# Tuning an antibody against a bacterial elongation factor-like protein

The target is a bacterial translation elongation factor-like protein: MAEELIGKVVHYFNKIGVVVVKVEKGSLAVGDKIKFRHGEHEFEQAVESLQIEKEAVDSIKKGKEAGLKVNEAVKEGWEVYKIA

The starting antibody Fv, numbered sequentially along each chain: VH: EVQLQQSGPELVQPGASVKISCKTSGYTFTNFAMHWVKQSHGKSLEWIGGIYDGYNFISYKQSFKDKATLTVDKSSSTAYMELNSLTSEDSAVYYCATYRFDYWGQGTLVTVSA VL: DILLTQSPAILSVSPGERVSFSCRASQSGGLVVHWFQQRINGSPRLLIEYDSKRPSGIPSRFSGSGSGTDFTLTINSVESEDIADYYCQQMYNDVYTFGSGTKLEIK

In silico complex, binder last:
Amino acid sequence: MAEELIGKVVHYFNKIGVVVVKVEKGSLAVGDKIKFRHGEHEFEQAVESLQIEKEAVDSIKKGKEAGLKVNEAVKEGWEVYKIA
Amino acid sequence: EVQLQQSGPELVQPGASVKISCKTSGYTFTNFAMHWVKQSHGKSLEWIGGIYDGYNFISYKQSFKDKATLTVDKSSSTAYMELNSLTSEDSAVYYCATYRFDYWGQGTLVTVSA
Amino acid sequence: DILLTQSPAILSVSPGERVSFSCRASQSGGLVVHWFQQRINGSPRLLIEYDSKRPSGIPSRFSGSGSGTDFTLTINSVESEDIADYYCQQMYNDVYTFGSGTKLEIK
Repeated sequence: MAEELIGKVVHYFNKIGVVVVKVEKGSLAVGDKIKFRHGEHEFEQAVESLQIEKEAVDSIKKGKEAGLKVNEAVKEGWEVYKIA
Repeated sequence: EVQLQQSGPELVQPGASVKISCKTSGYTFTNFAMHWVKQSHGKSLEWIGGIYDGYNFISYKQSFKDKATLTVDKSSSTAYMELNSLTSEDSAVYYCATYRFDYWGQGTLVTVSA
Repeated sequence: DILLTQSPAILSVSPGERVSFSCRASQSGGLVVHWFQQRINGSPRLLIEYDSKRPSGIPSRFSGSGSGTDFTLTINSVESEDIADYYCQQMYNDVYTFGSGTKLEIK
């Protein structure tokens, strides 16, 4: 599977299961398949929604942040990959 | 340039409440969020809580859940912290800080007199 | 909640010396650390985020390292303006914790 490092987790709201991802390369869009990784810990999921503030968005590009729901817990600093 | 301007010093009686403001300027937060931090004289920093309005989320350190109430007013770009039932142990400098702690207010001195 | 222990409480060094600040977390778990500087009568200032990244405007003499439970802030060559208190910080389960602090003095 081709993986592209696109950014990192900059915040995680544990009680509501929402991560904030900052895109450092490329883009992130609803419908993408992504992987969260830190050391040997990783998991994949689809991006079902993205939000900036309280507003849904379809995509974000380099330099932007958005919130998205995650299926598993993550922590600040985890890497985010887009999967082909 | 980004600035967080806090309200001025407060001298209050035991048992009273105080509401501290933190007005932001020159900065657009993607998820308008504010942390509040207590520092008693000569002591370390103590996180009180954070309000993350863009995510409808507020978190408090357990010891402050019954002491502090955090709110925001986006139309005025101002965050607030109210401290209730003040005692001498609440005398401290209180700071607001942005989302990633990269900008801090100047601090607000609260003195609870005997 | 996490306990962050900083040691020593006071570091006393001469200008130009290399100094390191220790931060030990009460539990391991892949958490990152952030570091803050607070000069006398000043507000805290973010120095290092995510273990080792310098925010814009932070001099290159500051660096961070470590993992697990042991984290280090280093000043490669101390300058007089570095007289301050230094705090580490972590977030776990939506709660932030600051360390106990280390005071840097210049001889």

All structures and binding effects here are computed predictions, not experimental findings.

## The H1 and L1 loops

Do heavy-chain T30P and N31H disrupt association with the target? No, predicted association is about the same, so the starting design remains the current lead. N31 hydrogen-bonds to the backbone of target E53, whereas H31 and P30 only graze target E53 and E65. A new hydrogen bond from heavy-chain Y99 to target E65 may offset the loss.

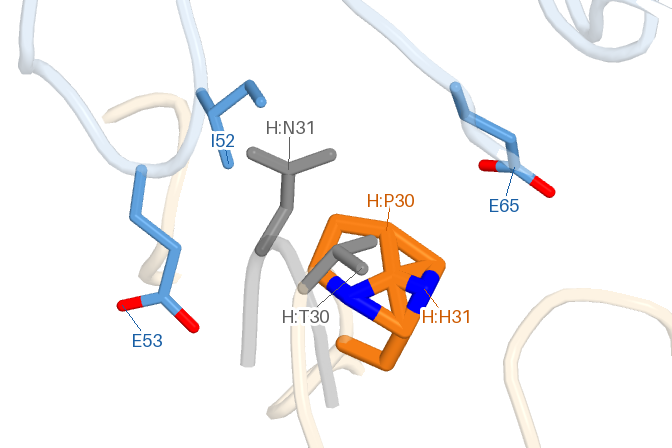
Heavy-chain T30P and N31H near target I52, E53 and E65, with old side chains gray, new ones orange and target residues blue. The close-ups each come from a single predicted structure, whose polar contacts are dashed; the description keeps to bonds found in a majority of the models.

Could light-chain G29Q boost affinity? No, predicted binding stays roughly level, and the lead stands. The glycine backbone hydrogen-bonds to target K75, which glutamine merely brushes, so that bond appears dispensable.

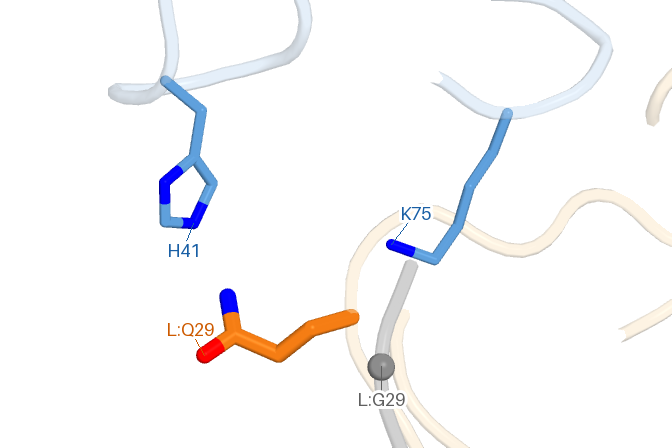
Light-chain G29Q beside target H41 and K75.

## The L3 loop and the target's helix

Will the target be bound less tightly after heavy-chain F32S and light-chain D94Y? Yes, far less tightly in the prediction, and both are dropped. F32 hardly reaches target E53, but D94 rests against target F13 and N14 and hydrogen-bonds to the backbone of N14 and K15, in a short helix. The variant has no reliable pose, so blaming D94Y is only an inference.

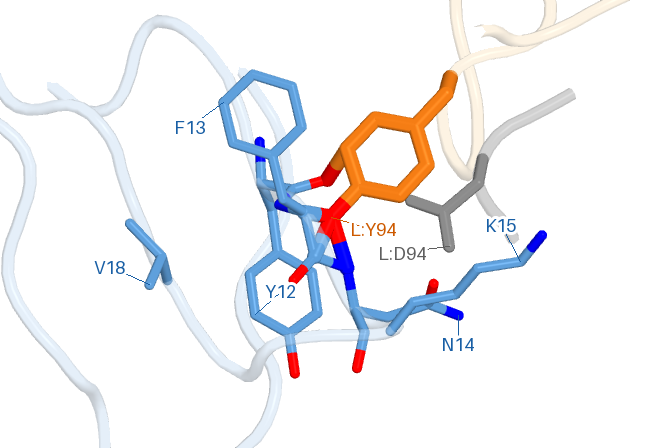
Light-chain D94Y near target F13, N14 and K15.

Do heavy-chain T30S and light-chain G29E and D94W disrupt association? Yes, predicted association is badly disrupted, and none is kept. Again, no convincing pose emerges. The other two positions have each tolerated a substitution, so suspicion falls on replacing D94, whose carboxylate suits exposed backbone NH groups.

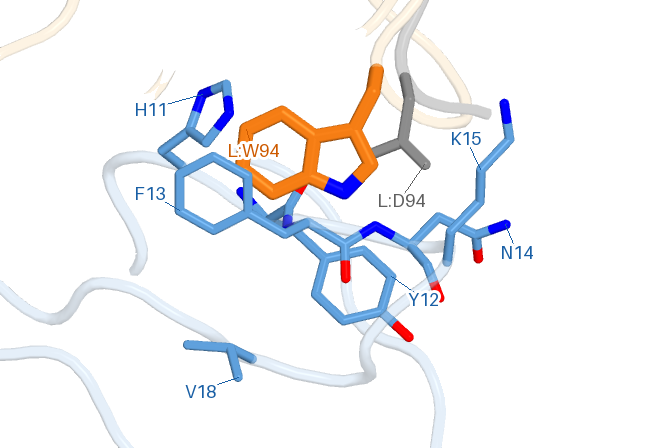
Light-chain D94W, overlaid on the earlier pose, near target F13, N14 and K15.

## The H3 loop and the target's strands

Could heavy-chain Y99F with light-chain G29T strengthen binding? No, the pair is predicted to weaken it and is set aside. F99 still lies against target H11, and T29 keeps the backbone bond to target K75. Heavy-chain Y55 loses touch with target Q51, but the contacts offer no clear explanation.

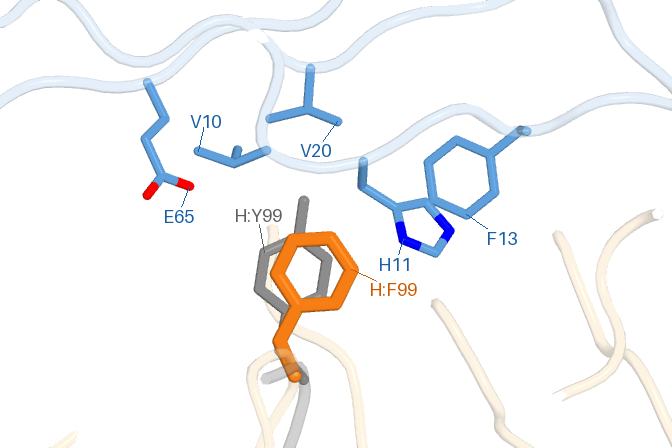
Heavy-chain Y99F among target V10, H11 and E65.

Will the grip loosen with heavy-chain N31E and R100M plus light-chain Y50V? Yes, the modelled grip is far looser, and the lead is unchanged. M100 retains contact with target V10 but forfeits arginine's salt bridge to target E65. Y50 covers target K8, V10, E76 and G77 and hydrogen-bonds to the V10 backbone, while the smaller valine reaches only G77. E31 also gives up the bond to target E53, so the blame may be shared.

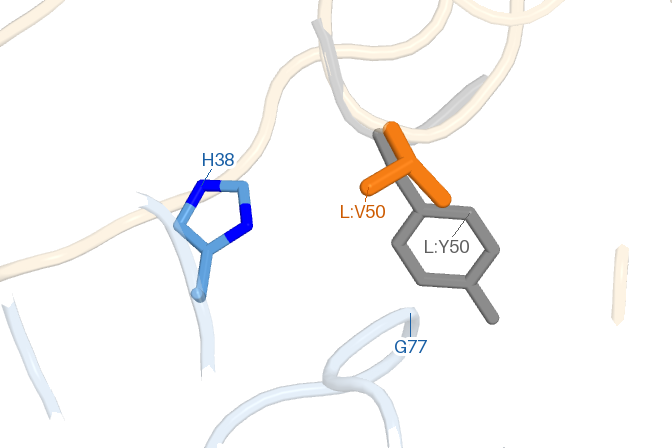
Light-chain Y50V near target H38 and G77, with the old binder overlaid on the new pose.

Is association disrupted by heavy-chain R100N with light-chain M91N and D94A? Yes, severely in the model, so all are discarded. There is no trustworthy pose to inspect. The round removes the side chains that pair with target E65, lean on target E76 and bond to the target's helix, and any of these losses could matter.

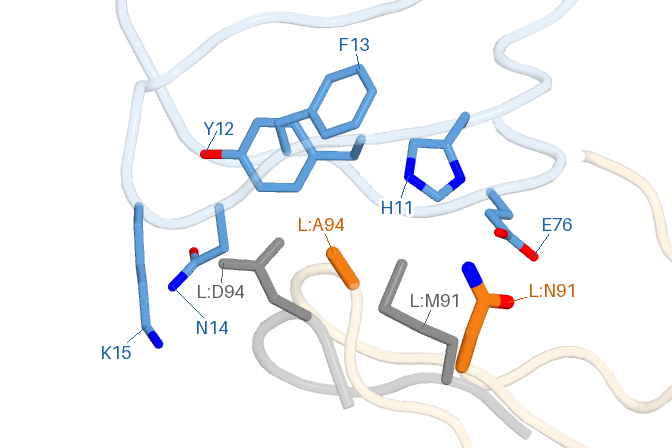
Light-chain M91N and D94A, overlaid on the earlier pose, near target H11, N14, K15 and E76.

## The H1, H2, L1 and L2 loops

Could heavy-chain T30F and Y52W raise affinity? No, computed affinity falls, and neither is kept. F30 settles against target I52 and E53, which threonine only skims, and W52 covers target H11 and F13 as tyrosine does. Heavy-chain Y99 gains a hydrogen bond to target E65, but heavy-chain D53 loses its backbone bond to target K54, perhaps because the larger rings shift the loops.

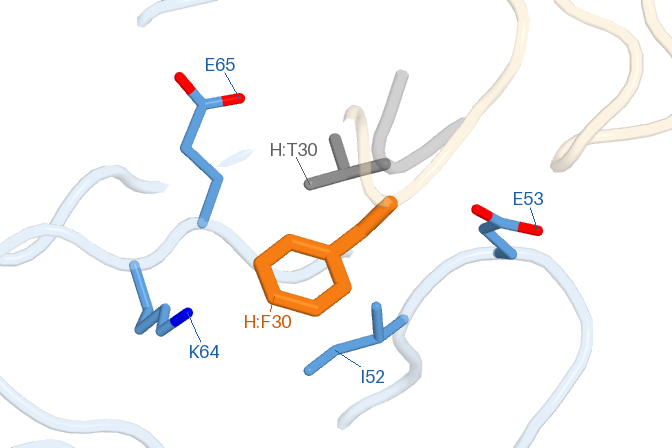
Heavy-chain T30F near target I52, E53 and E65.

Will the target be held less tightly after light-chain L31A and K53E? No, it is predicted to be held more tightly, and this becomes the current lead. K53 sits close to the like-charged target K8, and glutamate turns that likely repulsion into a salt bridge. A31 preserves leucine's contact with target K75, while light-chain G30 gains a backbone bond to target H38. The charge reversal is the likelier cause, though it is not tested alone.

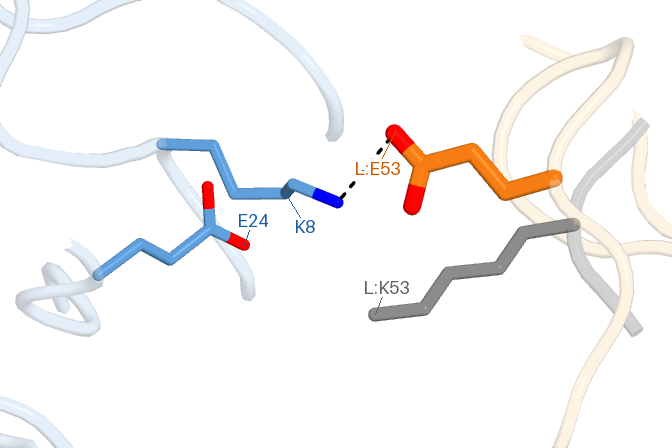
Light-chain K53E beside target K8 and E24.

Does heavy-chain T30N disrupt association? No, modelled association hardly changes, and threonine stays. In the current lead, T30 rests on target E53, while asparagine only skirts target I52, E53 and E65. This peripheral contact seems to contribute little.

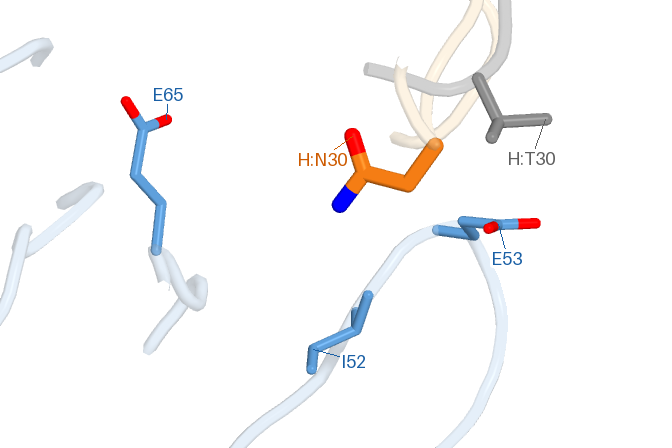
Heavy-chain T30N near target I52, E53 and E65.

## Around target H11, F13 and E76

Could light-chain M91L boost affinity? Yes, it is predicted to, and it joins the lead. Methionine lies against target E76, while leucine reaches both E76 and H11. Light-chain Y50 also recovers its hydrogen bond to the target V10 backbone. This substitution comes alone, so it earns the credit, plausibly because branched leucine fills the space better.

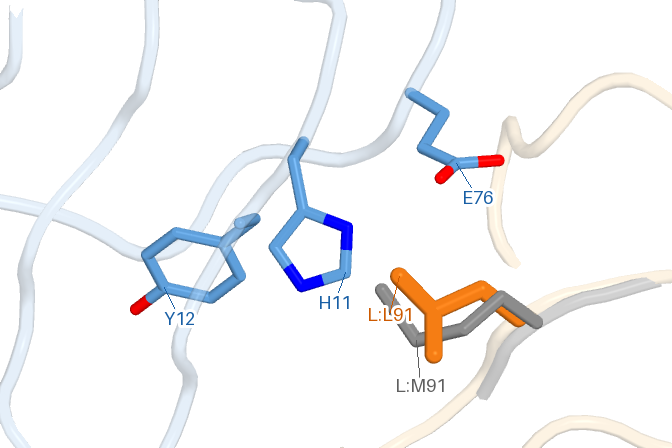
Light-chain M91L among target H11, Y12 and E76.

Will binding be looser after heavy-chain Y52K and light-chain Y92N? Yes, predicted binding is looser, and both are rejected. K52 keeps tyrosine's contact with target F13 but loses H11, and N92 scarcely reaches target K75, against which Y92 rests. Light-chain Y96 also loses its hydrogen bond to target E76. Both rings may help seat their loops, but this round cannot separate them.

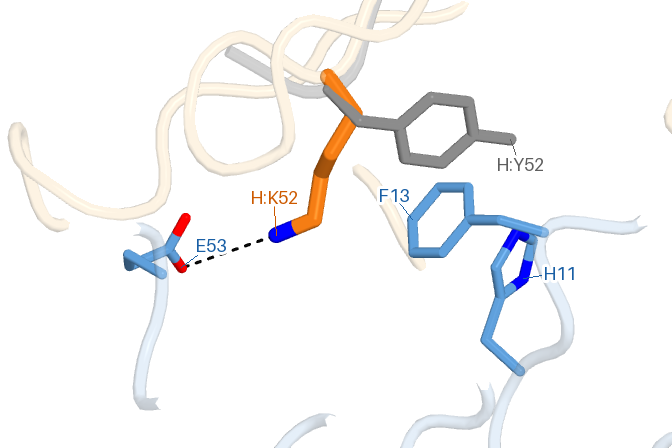
Heavy-chain Y52K near target H11, F13 and E53.

Do heavy-chain F57V and light-chain Y50F disrupt association? No, computed association is much the same, and the lead holds. V57 retains target F13 and I16 but lets go of K15, to which heavy-chain I58 gains a backbone bond. F50 still covers target K8 and V10, trades E76 for G77, and loses the hydrogen bond to V10. Set beside the round containing Y50V, this suggests the ring matters more than its hydroxyl.

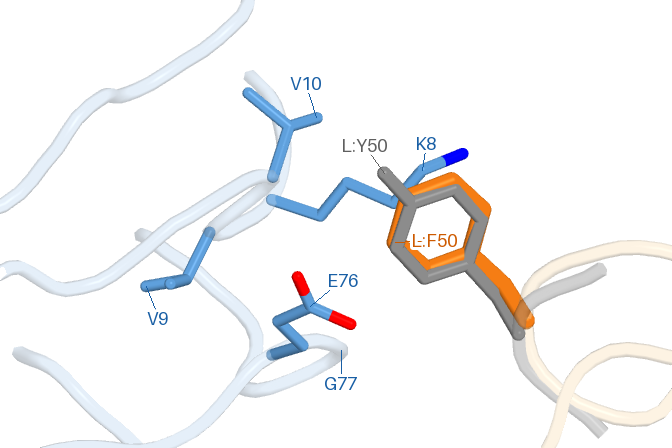
Light-chain Y50F beside target K8, V10, E76 and G77.

## The target's loops and helix

Could heavy-chain F32L and N56D with light-chain V32A strengthen binding? Yes, predicted binding strengthens, and all three enter the lead. Heavy-chain N56 is only in glancing contact with target K54, whereas aspartate forms a salt bridge. Light-chain V32 presses on target E76 and G77, and the smaller alanine may let the chains approach, since its backbone now hydrogen-bonds to that of E76. Heavy-chain position 32 makes no lasting contact either way, while heavy-chain T30 gains a hydrogen bond to target E53. The credit cannot be divided.

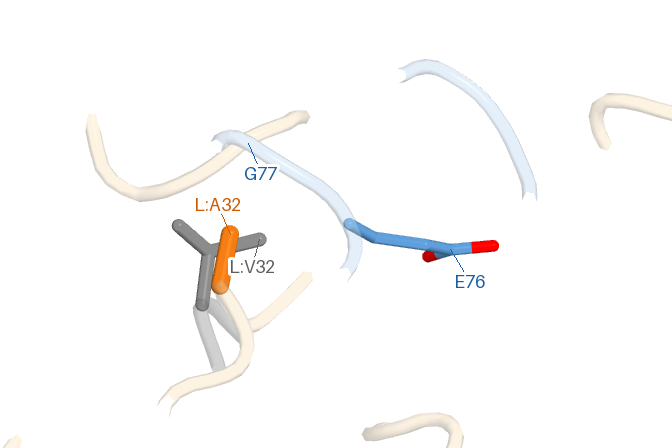
Light-chain V32A beside target E76 and G77.

Will the target be bound less tightly after heavy-chain F57M and light-chain G30Q and D94F? Yes, far less tightly by prediction, so none is adopted. M57 preserves contact with target F13, K15 and I16, and Q30 keeps a backbone bond to target W78 while adding a hydrogen bond to H41. F94 lies against target Y12 and N14 but cannot reproduce aspartate's bonds to the helix backbone, the likeliest problem. Light-chain Y50 and L91 also lose contacts.

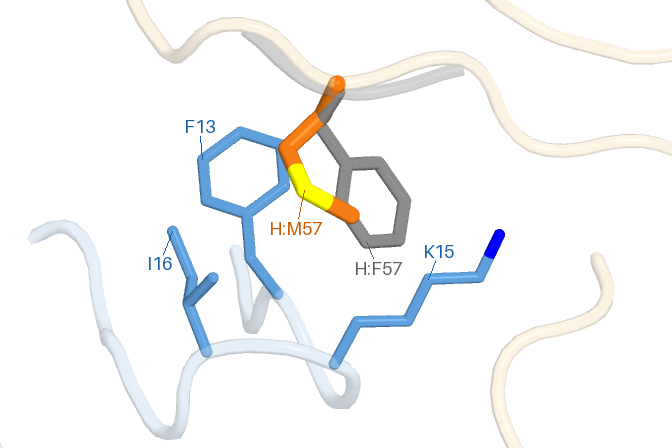
Heavy-chain F57M beside target F13, K15 and I16.

## What this target wants

The best design carries heavy-chain F32L and N56D and light-chain L31A, V32A, K53E and M91L. Its interface is modelled with confidence, and its predicted binding is far better than the starting design's.

Its sequence is: VH: EVQLQQSGPELVQPGASVKISCKTSGYTFTNLAMHWVKQSHGKSLEWIGGIYDGYDFISYKQSFKDKATLTVDKSSSTAYMELNSLTSEDSAVYYCATYRFDYWGQGTLVTVSA VL: DILLTQSPAILSVSPGERVSFSCRASQSGGAAVHWFQQRINGSPRLLIEYDSERPSGIPSRFSGSGSGTDFTLTINSVESEDIADYYCQQLYNDVYTFGSGTKLEIK

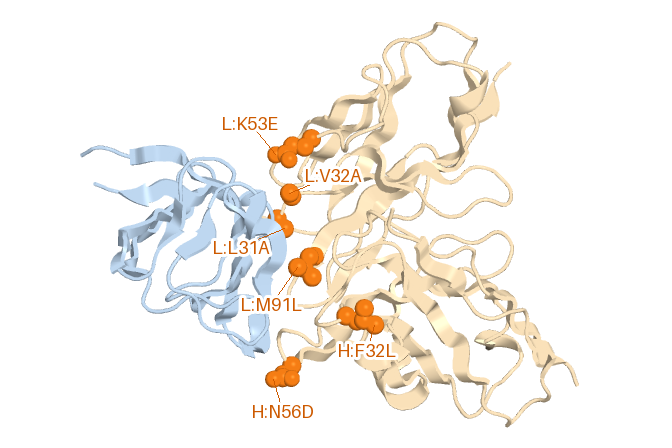
The whole final complex, with the target pale blue, the binder pale orange and side chains that differ from the start as orange spheres.

The predictions favor aromatic and nonpolar cover over the target's strands: heavy-chain Y52, Y55 and F57 around target F13, heavy-chain Y99 and light-chain L91 on target H11, and a ring at light-chain 50 over target V10. Around that patch they favor complementary charges, with light-chain E53 facing target K8, heavy-chain D56 facing target K54 and heavy-chain R100 facing target E65. Target E76 takes hydrogen bonds from light-chain H34 and Y96 and from the backbone of a small residue at light-chain 32.

Above all, the predictions favor keeping light-chain D94 against the target's helix. Every variant replacing it fares far worse, although each carries other substitutions too. With the same caveat, they argue against replacing heavy-chain Y52 or R100, shrinking light-chain Y50 to valine, or leaving a positive charge beside target K8.